Biochemist: The target is an HNH domain-containing protein from Eubacteriales: MARSIMQVGRYCYICKKEYNLYTTTNLEEHHVFGGPLRSLSEHYGLKVYLCHRHHNEPPTGVHFDATARWRLERDAKRAFDQRHGAGMLDKLIKKVQEDKADAV

The starting antibody Fv, numbered sequentially along each chain, is: VH: QVQLVQSGAEVKKPGASVKVSCKASGYTFTSDFIHWVRQAPGQGLEWVGWIDFPFGVTFYAQKFRGRVTMTRDTSISTAYMELSRLRSDDTAVYYCARWYYSSDDGDDYYWGRGTLVTVSS VL: QAVLTQPPSVSGAPGQRVTISCTGSSSNSGLGGYIHWYQQLPGTAPKLLIYGSNKRASGVPDRFSGSKSGTSASLAITGLQAEDEADYYCQSTDSSTGAPVFGGGTQLTVL

This is the structural model for those sequences.
């Protein structure tokens, strides 16, 4: 399994990013791009640790907060593109989605 | 020791095709973009394209679209570049390379030794 | 398509400092992030010197340094030595297409 490219260490990403809190307990791994893109997130390390509050608990958990999801996606794109080049995550996502929908 | 092992030199006639291989040795391709770069005699480096290893997604330089195909075989950690309709100006050393720009994982920058492809009539 | 311009050649005497420039066109999509520098000794594959515009690759002496400002980047070599005689390439990414782009290369001669 690939390591995250979004954080070093095991702590809640949202607690640190939004509140400058270093939460290390009750962590769950969250793949930033899910569903048909989950394997892309796993392979390229587009994943973070989240505490239960920010993973699965209303109203701030990513499953209940579209703004939090969009911020994670933006951060994942920035981290990916810094390593691999501008626009490369969007290009990869597009091609993976096209290939799963069948090629011509 | 980690290295990228490329197939041997090729001599081809105009109009033929060539397929160059690039195999990981000392590690296994995982979350890699494998780049192909060529260098004509006495000239600079020219990027040809890349393939991402997990999904086989490719991106080619415009100059090579329609003539280049990049593939990989995940079971043997090998990437391939095939160039068709060869011309004499395709004569070059073809390199494969792994570029991973992160200080956290050490230096994961590897270039193969290159494969000379000579196209002559 | 982005173009990275390098001087075709530079020279210096042993012990001196030289710099090699790498300039992107302001009319292009510009340099798409970091600048990387490669050294190519005669008859060999390129070797990474500098990544992320200013970080030295493993085993590279600290007399090699890189910097970037806007659309321009520079490789500096101090304490020039005979083994530094090589070709040097900058590389970045065309931000409009996502394609890697190499500079034309600079031949360094040690006098």
């Amino acid at each position: 399994m690939a390591r995250s490219i979004m954080q070093v260490g095991r702590y809640c990403y949202i607690c640190k990013k939004e509140y400058n809190l270093y939460t290390t307990t009750n962590l769950e791994e969250h793949h930033v791009f899910g569903g048909p893109l989950r394997s892309l997130s796993e392979h390229y390390g587009l994943k973070v640790y989240l505490c239960h509050r920010h993973h699965n608990e209303p109203p701030t958990g990513v499953h209940f907060d579209a703004t939090a999801r969009w911020r994670l996606e933006r951060d994942a794109k920035r981290a990916f593109d810094q390593r691999h080049g501008a626009g490369m995550l969007d290009k990869l996502i597009k091609k993976v989605q096209e290939d799963k929908a069948d090629a011509v | 020791q980690v290295q990228l092992v490329q197939s041997g030199a090729e001599v081809k006639k105009p109009g033929a095709s060539v397929k160059v291989s690039c195999k990981a040795s000392g590690y296994t391709f995982t979350s890699d973009f494998i780049h192909w770069v060529r260098q004509a005699p006495g000239q600079g480096l020219e990027w040809v394209g890349w393939i991402d290893f997990p999904f086989g997604v490719t991106f080619y330089a415009q100059k090579f679209r329609g003539r280049v195909t990049m593939t990989r075989d995940t079971s043997i950690s090998t990437a391939y570049m095939e160039l068709s309709r060869l011309r004499s100006d395709d004569t070059a050393v073809y390199y494969c390379a792994r570029w991973y720009y992160s200080s956290d994982d050490g230096d994961d920058y590897y270039w193969g030794r290159g494969t000379l492809v000579t196209v002559s009539s | 398509q982005a173009v990275l311009t390098q001087p075709p050649s530079v020279s210096g005497a042993p012990g001196q400092r030289v710099t090699i420039s790498c300039t992107g066109s302001s009319s292009n999509s510009g340099l798409g992030g970091y600048i990387h520098w490669y050294q190519q000794l005669p008859g060999t594959a390129p070797k990474l010197l500098i990544y992320g515009s200013n970080k030295r690759a493993s085993g590279v002496p600290d007399r090699f340094s890189g910097s970037k400002s806007g659309t321009s980047a520079s490789l500096a070599i101090t304490g020039l030595q005979a083994e530094d005689e090589a070709d040097y390439y900058c590389q970045s990414t065309d931000s409009s297409t996502g394609a890697p782009v190499f500079g034309g290369g600079t031949q360094l001669t040690v006098l």

Structural biologist: Every structure and outcome here is a computed prediction, not a laboratory measurement.

Biochemist: Which binds more strongly, heavy F33->Y or the starting design?

Structural biologist: The starting design, by a wide predicted margin. Heavy F33, in CDR-H1, nestles against target Y44, F80, H84 and M88. The variant has no reliable placement, perhaps because this largely nonpolar patch cannot accommodate a hydroxyl.

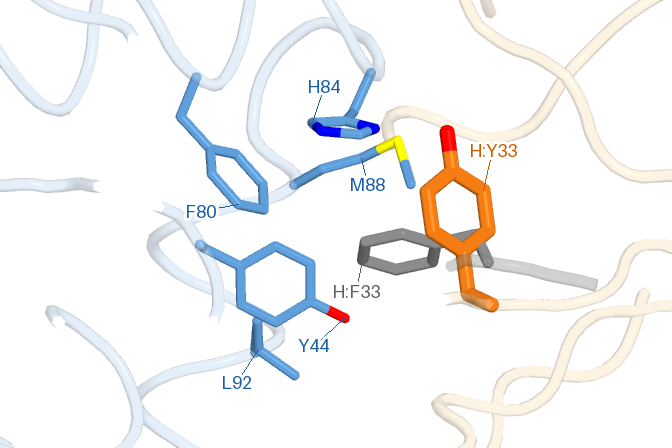
Heavy F33->Y overlaid on the earlier pose, with the old side chain gray, the new orange, and target Y44, F80, H84, M88 and L92 blue. Throughout, dashed lines are the polar contacts of just the one model drawn; a bond that most other predictions lack is treated as absent in the text.

Biochemist: Should heavy D32->Y enhance or reduce affinity?

Structural biologist: It is expected to enhance it, and this becomes the working design. Either side chain only grazes target Y44, so the contacts don't explain the gain.

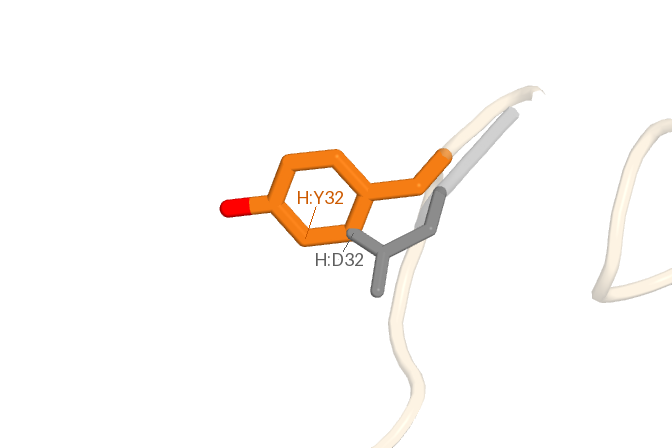
Heavy D32->Y, with no target residue near enough to draw.

Biochemist: Is heavy F55->L with heavy D105->L deleterious?

Structural biologist: No, the pair is predicted to help, and both are kept. In CDR-H2, heavy F55 touches target S39, L40, H43 and Y44; leucine retains only L40, while heavy F33 and W50 gain target L92. The smaller residue may let its neighbors settle closer. Heavy 105 makes no lasting contact either way, but either mutation could be responsible.

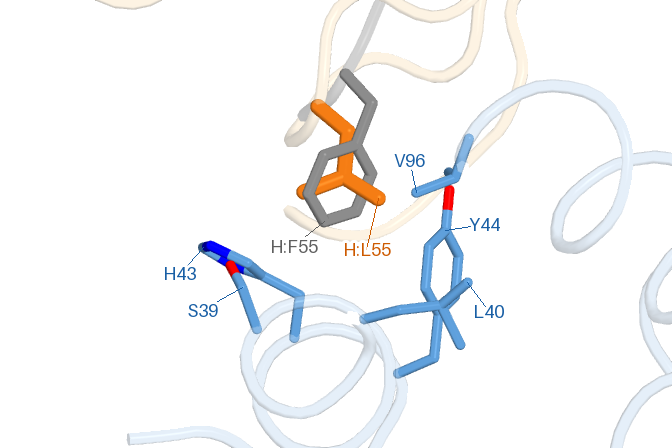
Heavy F55->L beside target S39, L40, H43 and Y44.

Biochemist: How does heavy W50->M with heavy Y101->Q rank against the working design?

Structural biologist: Far lower in predicted binding, with no dependable pose. Heavy W50 covers target M88, K91 and L92, while heavy Y101 rests on target R83, their backbones hydrogen-bonded. Losing either broad aromatic surface could be costly.

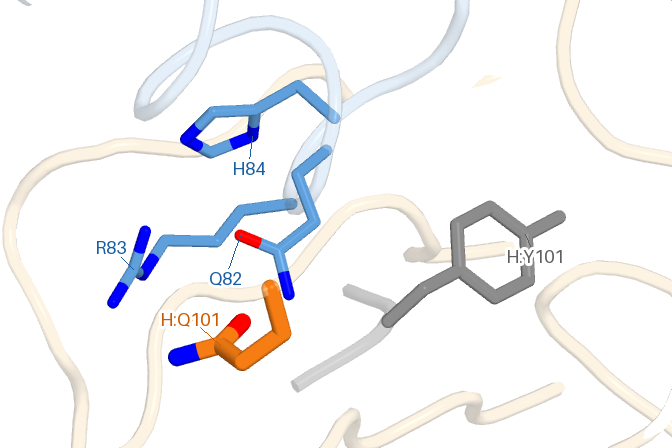
Heavy Y101->Q overlaid on the earlier pose, near target Q82, R83 and H84.

Biochemist: Would heavy D52->L with heavy V57->A raise or lower affinity?

Structural biologist: A steep drop is expected, and the pose is uncertain. Heavy D52 hydrogen-bonds to target Y44, which leucine's side chain cannot do. Alanine also offers less surface where heavy V57 meets target L92 and K95. Either loss may matter.

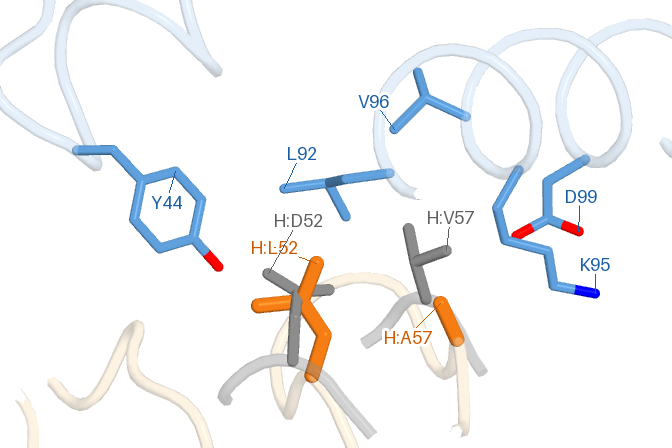
Heavy D52->L and V57->A with target Y44, L92 and K95.

Biochemist: Does heavy F33->G with heavy Y101->N harm binding?

Structural biologist: Yes, severely in the prediction, and no convincing complex emerges. Glycine presumably leaves a hole against target Y44, F80 and M88, though asparagine also removes the ring beside target R83.

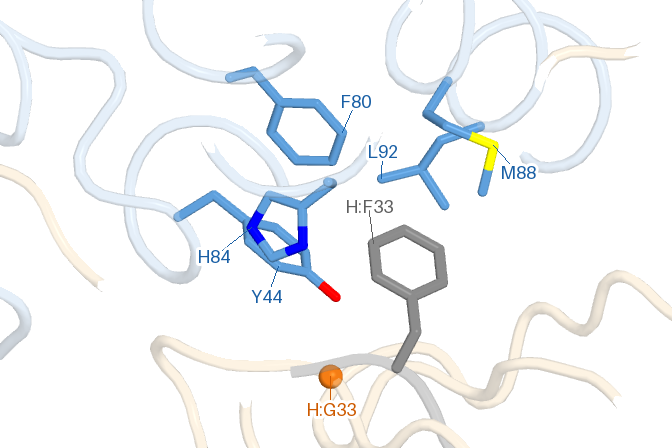
Heavy F33->G among target Y44, F80, H84 and M88.

Biochemist: Which is stronger, light G98->A or the working design?

Structural biologist: Neither; their predicted binding is about equal, so glycine stays. Alanine brings this CDR-L3 position against target G87 and K91, where glycine has no stable contact, without evident benefit.

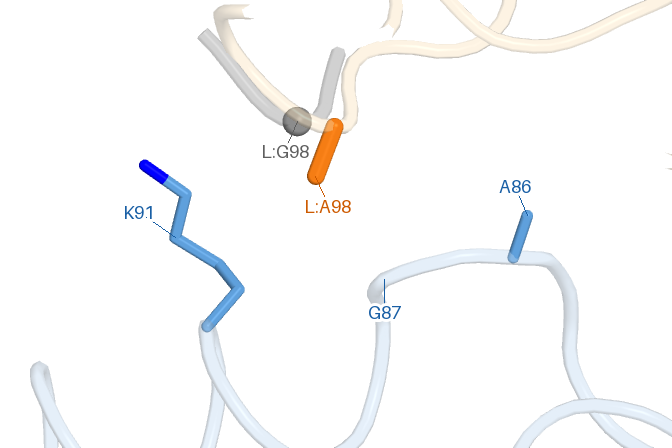
Light G98->A near target A86, G87 and K91.

Biochemist: Is heavy W50->Y with heavy V57->L affinity-enhancing or reducing?

Structural biologist: Expected to be sharply reducing, with the binding mode unresolved. Tyrosine may not span target M88, K91 and L92 as tryptophan does, and leucine may crowd valine's spot against target L92 and K95.

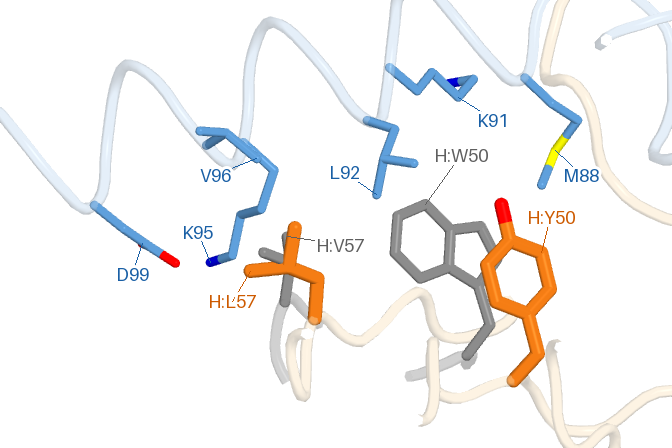
Heavy W50->Y and V57->L with target M88, K91, L92 and K95.

Biochemist: Is heavy Y100->S deleterious?

Structural biologist: Yes, modelled binding is weaker. This CDR-H3 tyrosine lies against target R83 and H84, whereas serine scarcely reaches R83. Light S95 gains target A86, but heavy W50 loses target L92 and heavy Y101 loses its packing against R83, suggesting the ring supports the wider interface.

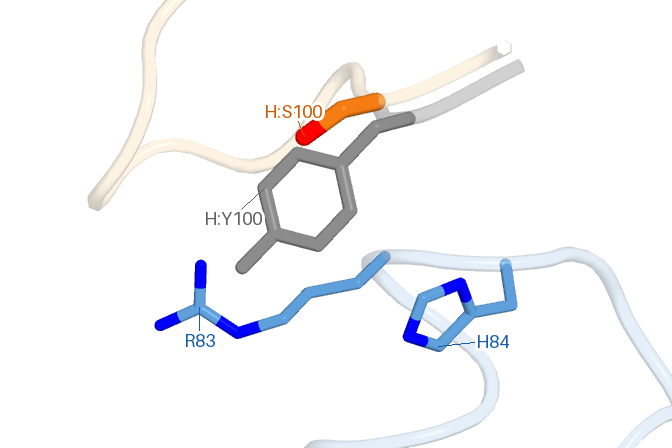
Heavy Y100->S beside target R83 and H84.

Biochemist: How does heavy D52->I with light G33->I compare?

Structural biologist: The working design is predicted to bind far more strongly, and the variant cannot be placed reliably. Isoleucine lacks the carboxylate that bonds to target Y44, a plausible cause, although it also adds bulk where light G33 brushes target A86.

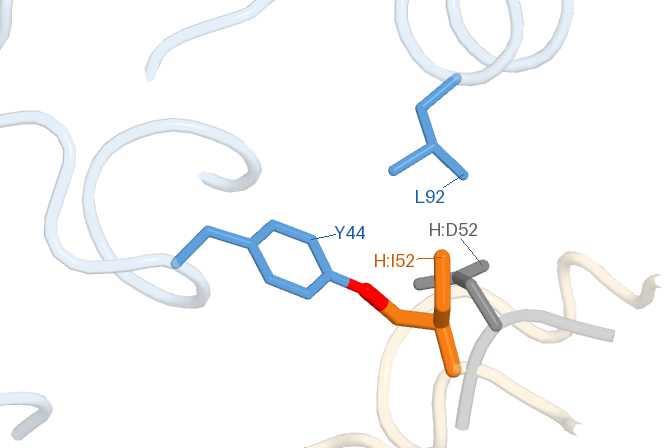
Heavy D52->I with target Y44 and L92.

Biochemist: Which way should heavy T58->S with light G30->V move affinity?

Structural biologist: Upward, as modelled, and both join the working design. Heavy 58 still just skims target K95, and light 30 still has no persistent contact. Elsewhere, heavy H35 gains target M88, heavy V57 gains target V96, and light T93 gains target G85. The loops may shift subtly, through either mutation or both.

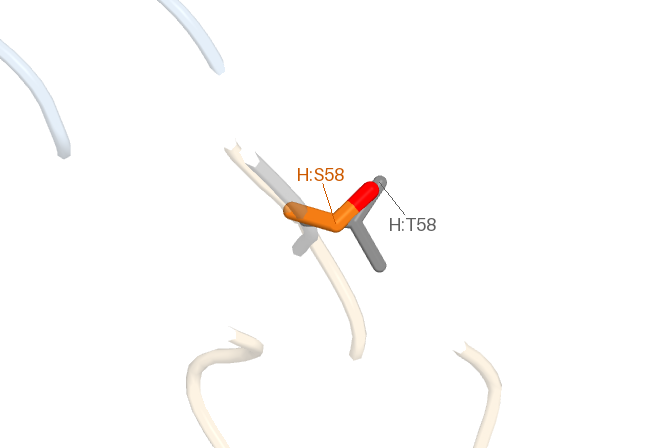
Heavy T58->S, with no target residue close enough to show.

Biochemist: Does light T93->N with light G98->I hurt binding?

Structural biologist: Yes, the predicted loss is large. Light T93 sits against target G85, A86 and M88; asparagine trades that for a hydrogen bond to the A86 backbone. Isoleucine presses on target G87, M88 and K91, which glycine hardly reaches. Yet heavy H35, light Y34 and light S95 lose contacts, so the extra bulk may wedge the surfaces apart.

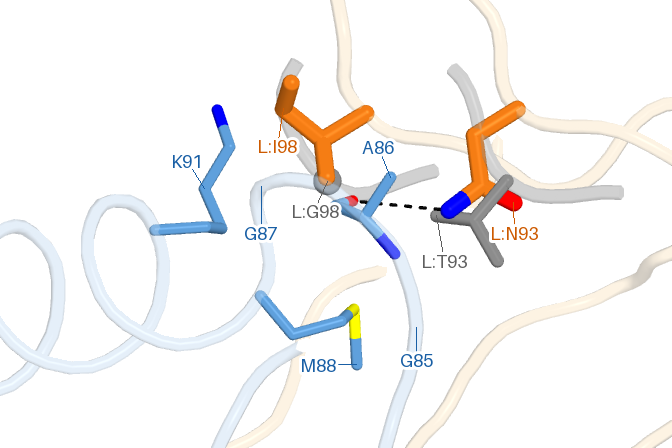
Light T93->N and G98->I with target G85, A86, G87, M88 and K91.

Biochemist: Which binds better, heavy F33->I or the working design?

Structural biologist: The prediction heavily favors the working design, and the variant finds no clear pose. Isoleucine is hydrophobic, but its branched shape probably cannot replace a flat ring among target Y44, F80 and H84.

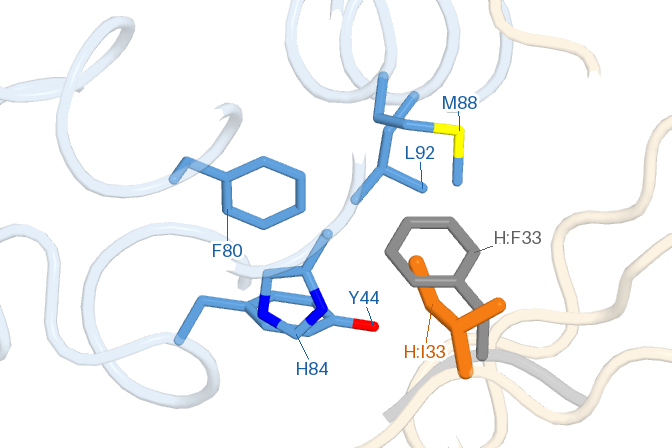
Heavy F33->I among target Y44, F80, H84 and M88.

Biochemist: Should heavy F33->L with heavy S102->N enhance or reduce affinity?

Structural biologist: A large reduction is expected, without a trustworthy pose. Leucine removes the same ring, a likely cause, but heavy S102 touches target R83, so its replacement may contribute.

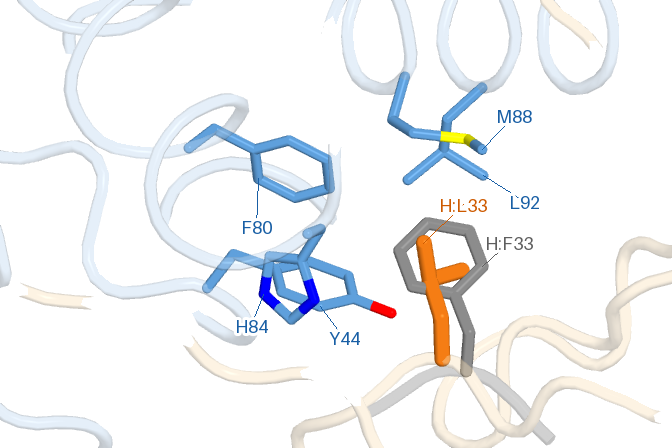
Heavy F33->L beside target Y44, F80, H84 and L92.

Biochemist: Is heavy F33->L deleterious alongside heavy Y100->F?

Structural biologist: Yes, computed binding is far weaker and the placement doubtful. Besides the ring at heavy 33, this removes the heavy Y100 hydroxyl, which probably supplies its hydrogen bond to target R83. The hydroxyl's own worth isn't isolated.

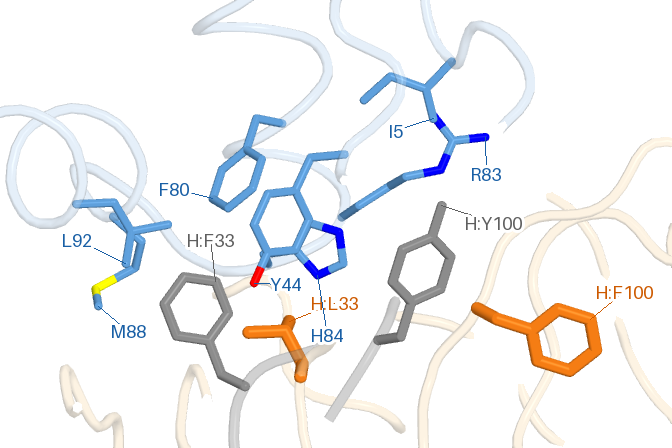
Heavy F33->L and Y100->F with target Y44, F80, R83 and H84.

Biochemist: Where does heavy V57->T with light S95->D rank?

Structural biologist: Far below the working design in predicted strength. Threonine keeps valine's contacts with target L92, K95 and V96 and adds a hydrogen bond to target D99. However, aspartate largely gives up serine's contact with target A86, heavy H35 loses target M88, and light T93 loses target G85 and M88. Added polarity may be unwelcome at either site.

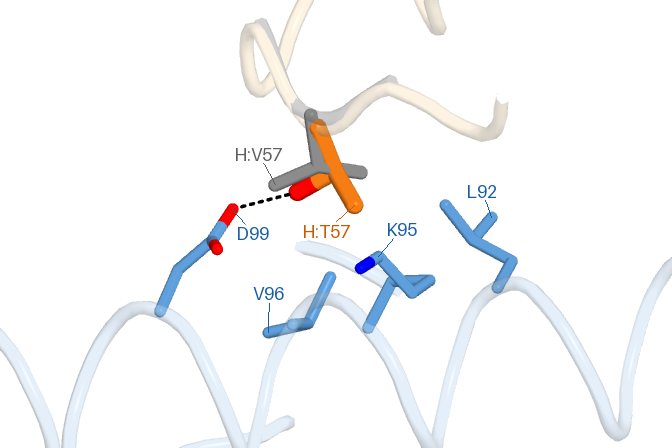
Heavy V57->T with target L92, K95, V96 and D99.

Biochemist: Would heavy D52->F raise or lower affinity?

Structural biologist: It is expected to lower it greatly, leaving no credible pose. Phenylalanine cannot keep the hydrogen bond to target Y44 and may be too large beside target L92. Every variant with a hydrophobic residue here fares badly.

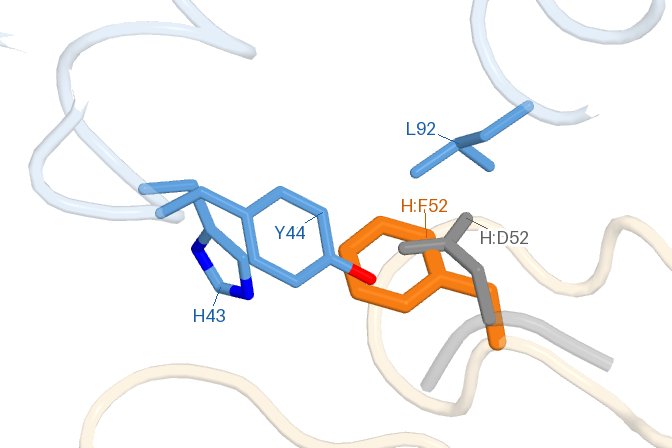
Heavy D52->F near target H43, Y44 and L92.

Biochemist: Is heavy Y100->H deleterious?

Structural biologist: Yes, strongly so in the prediction. Histidine still touches and hydrogen-bonds to target R83 but loses target H84. Contacts from heavy H35, heavy V57 and light Y34 to target M88, V96 and Q82, respectively, also disappear. The hydrogen bond alone seems insufficient.

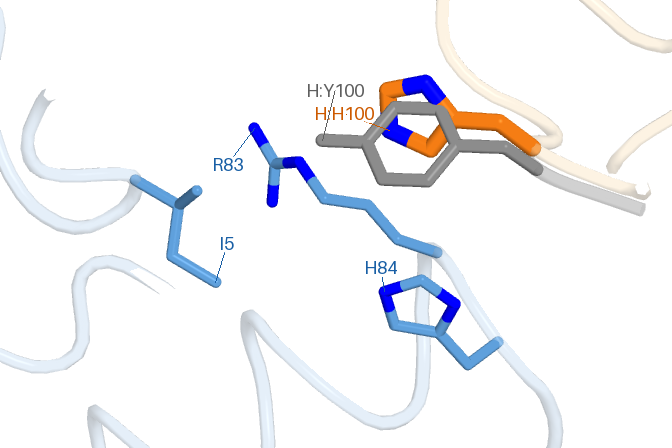
Heavy Y100->H with target I5, R83 and H84.

Biochemist: Which design is best overall?

Structural biologist: The one carrying heavy D32->Y, F55->L, T58->S and D105->L with light G30->V. It is predicted to bind far better than the start, with a confidently modelled interface: VH: QVQLVQSGAEVKKPGASVKVSCKASGYTFTSYFIHWVRQAPGQGLEWVGWIDFPLGVSFYAQKFRGRVTMTRDTSISTAYMELSRLRSDDTAVYYCARWYYSSDLGDDYYWGRGTLVTVSS VL: QAVLTQPPSVSGAPGQRVTISCTGSSSNSVLGGYIHWYQQLPGTAPKLLIYGSNKRASGVPDRFSGSKSGTSASLAITGLQAEDEADYYCQSTDSSTGAPVFGGGTQLTVL

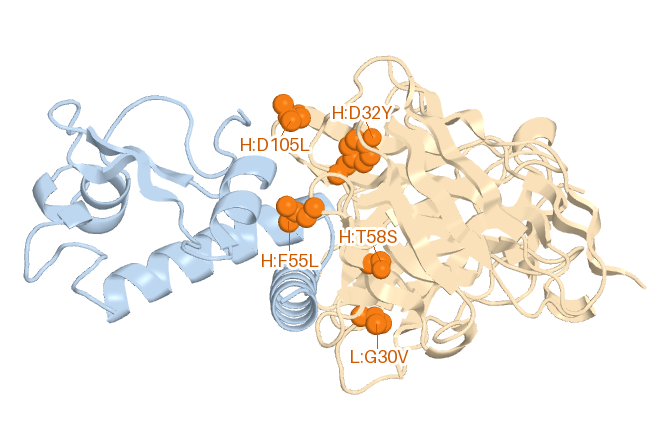
The final complex, with the target pale blue, the binder pale orange, and side chains differing from the start as orange spheres.

Biochemist: What does this target want from a binder?

Structural biologist: The predictions favor an aromatic center: phenylalanine at heavy 33 against target Y44, F80, H84, M88 and L92, and tyrosine at heavy 100 against target R83 and H84. They favor aspartate at heavy 52 to hydrogen-bond with target Y44. On evidence from paired mutations, they also prefer tryptophan at heavy 50, leucine at heavy 55, valine at heavy 57, and small CDR-L3 residues around target A86. In the final model, heavy D104 forms a salt bridge with target R83, though no variant probes it.

The predictions disfavor altering the heavy F33 ring, shortening heavy Y100, making heavy 52 hydrophobic, or gaining hydrogen bonds at the expense of packing. The predicted gains come from mutations at or beyond the rim, with the center left intact.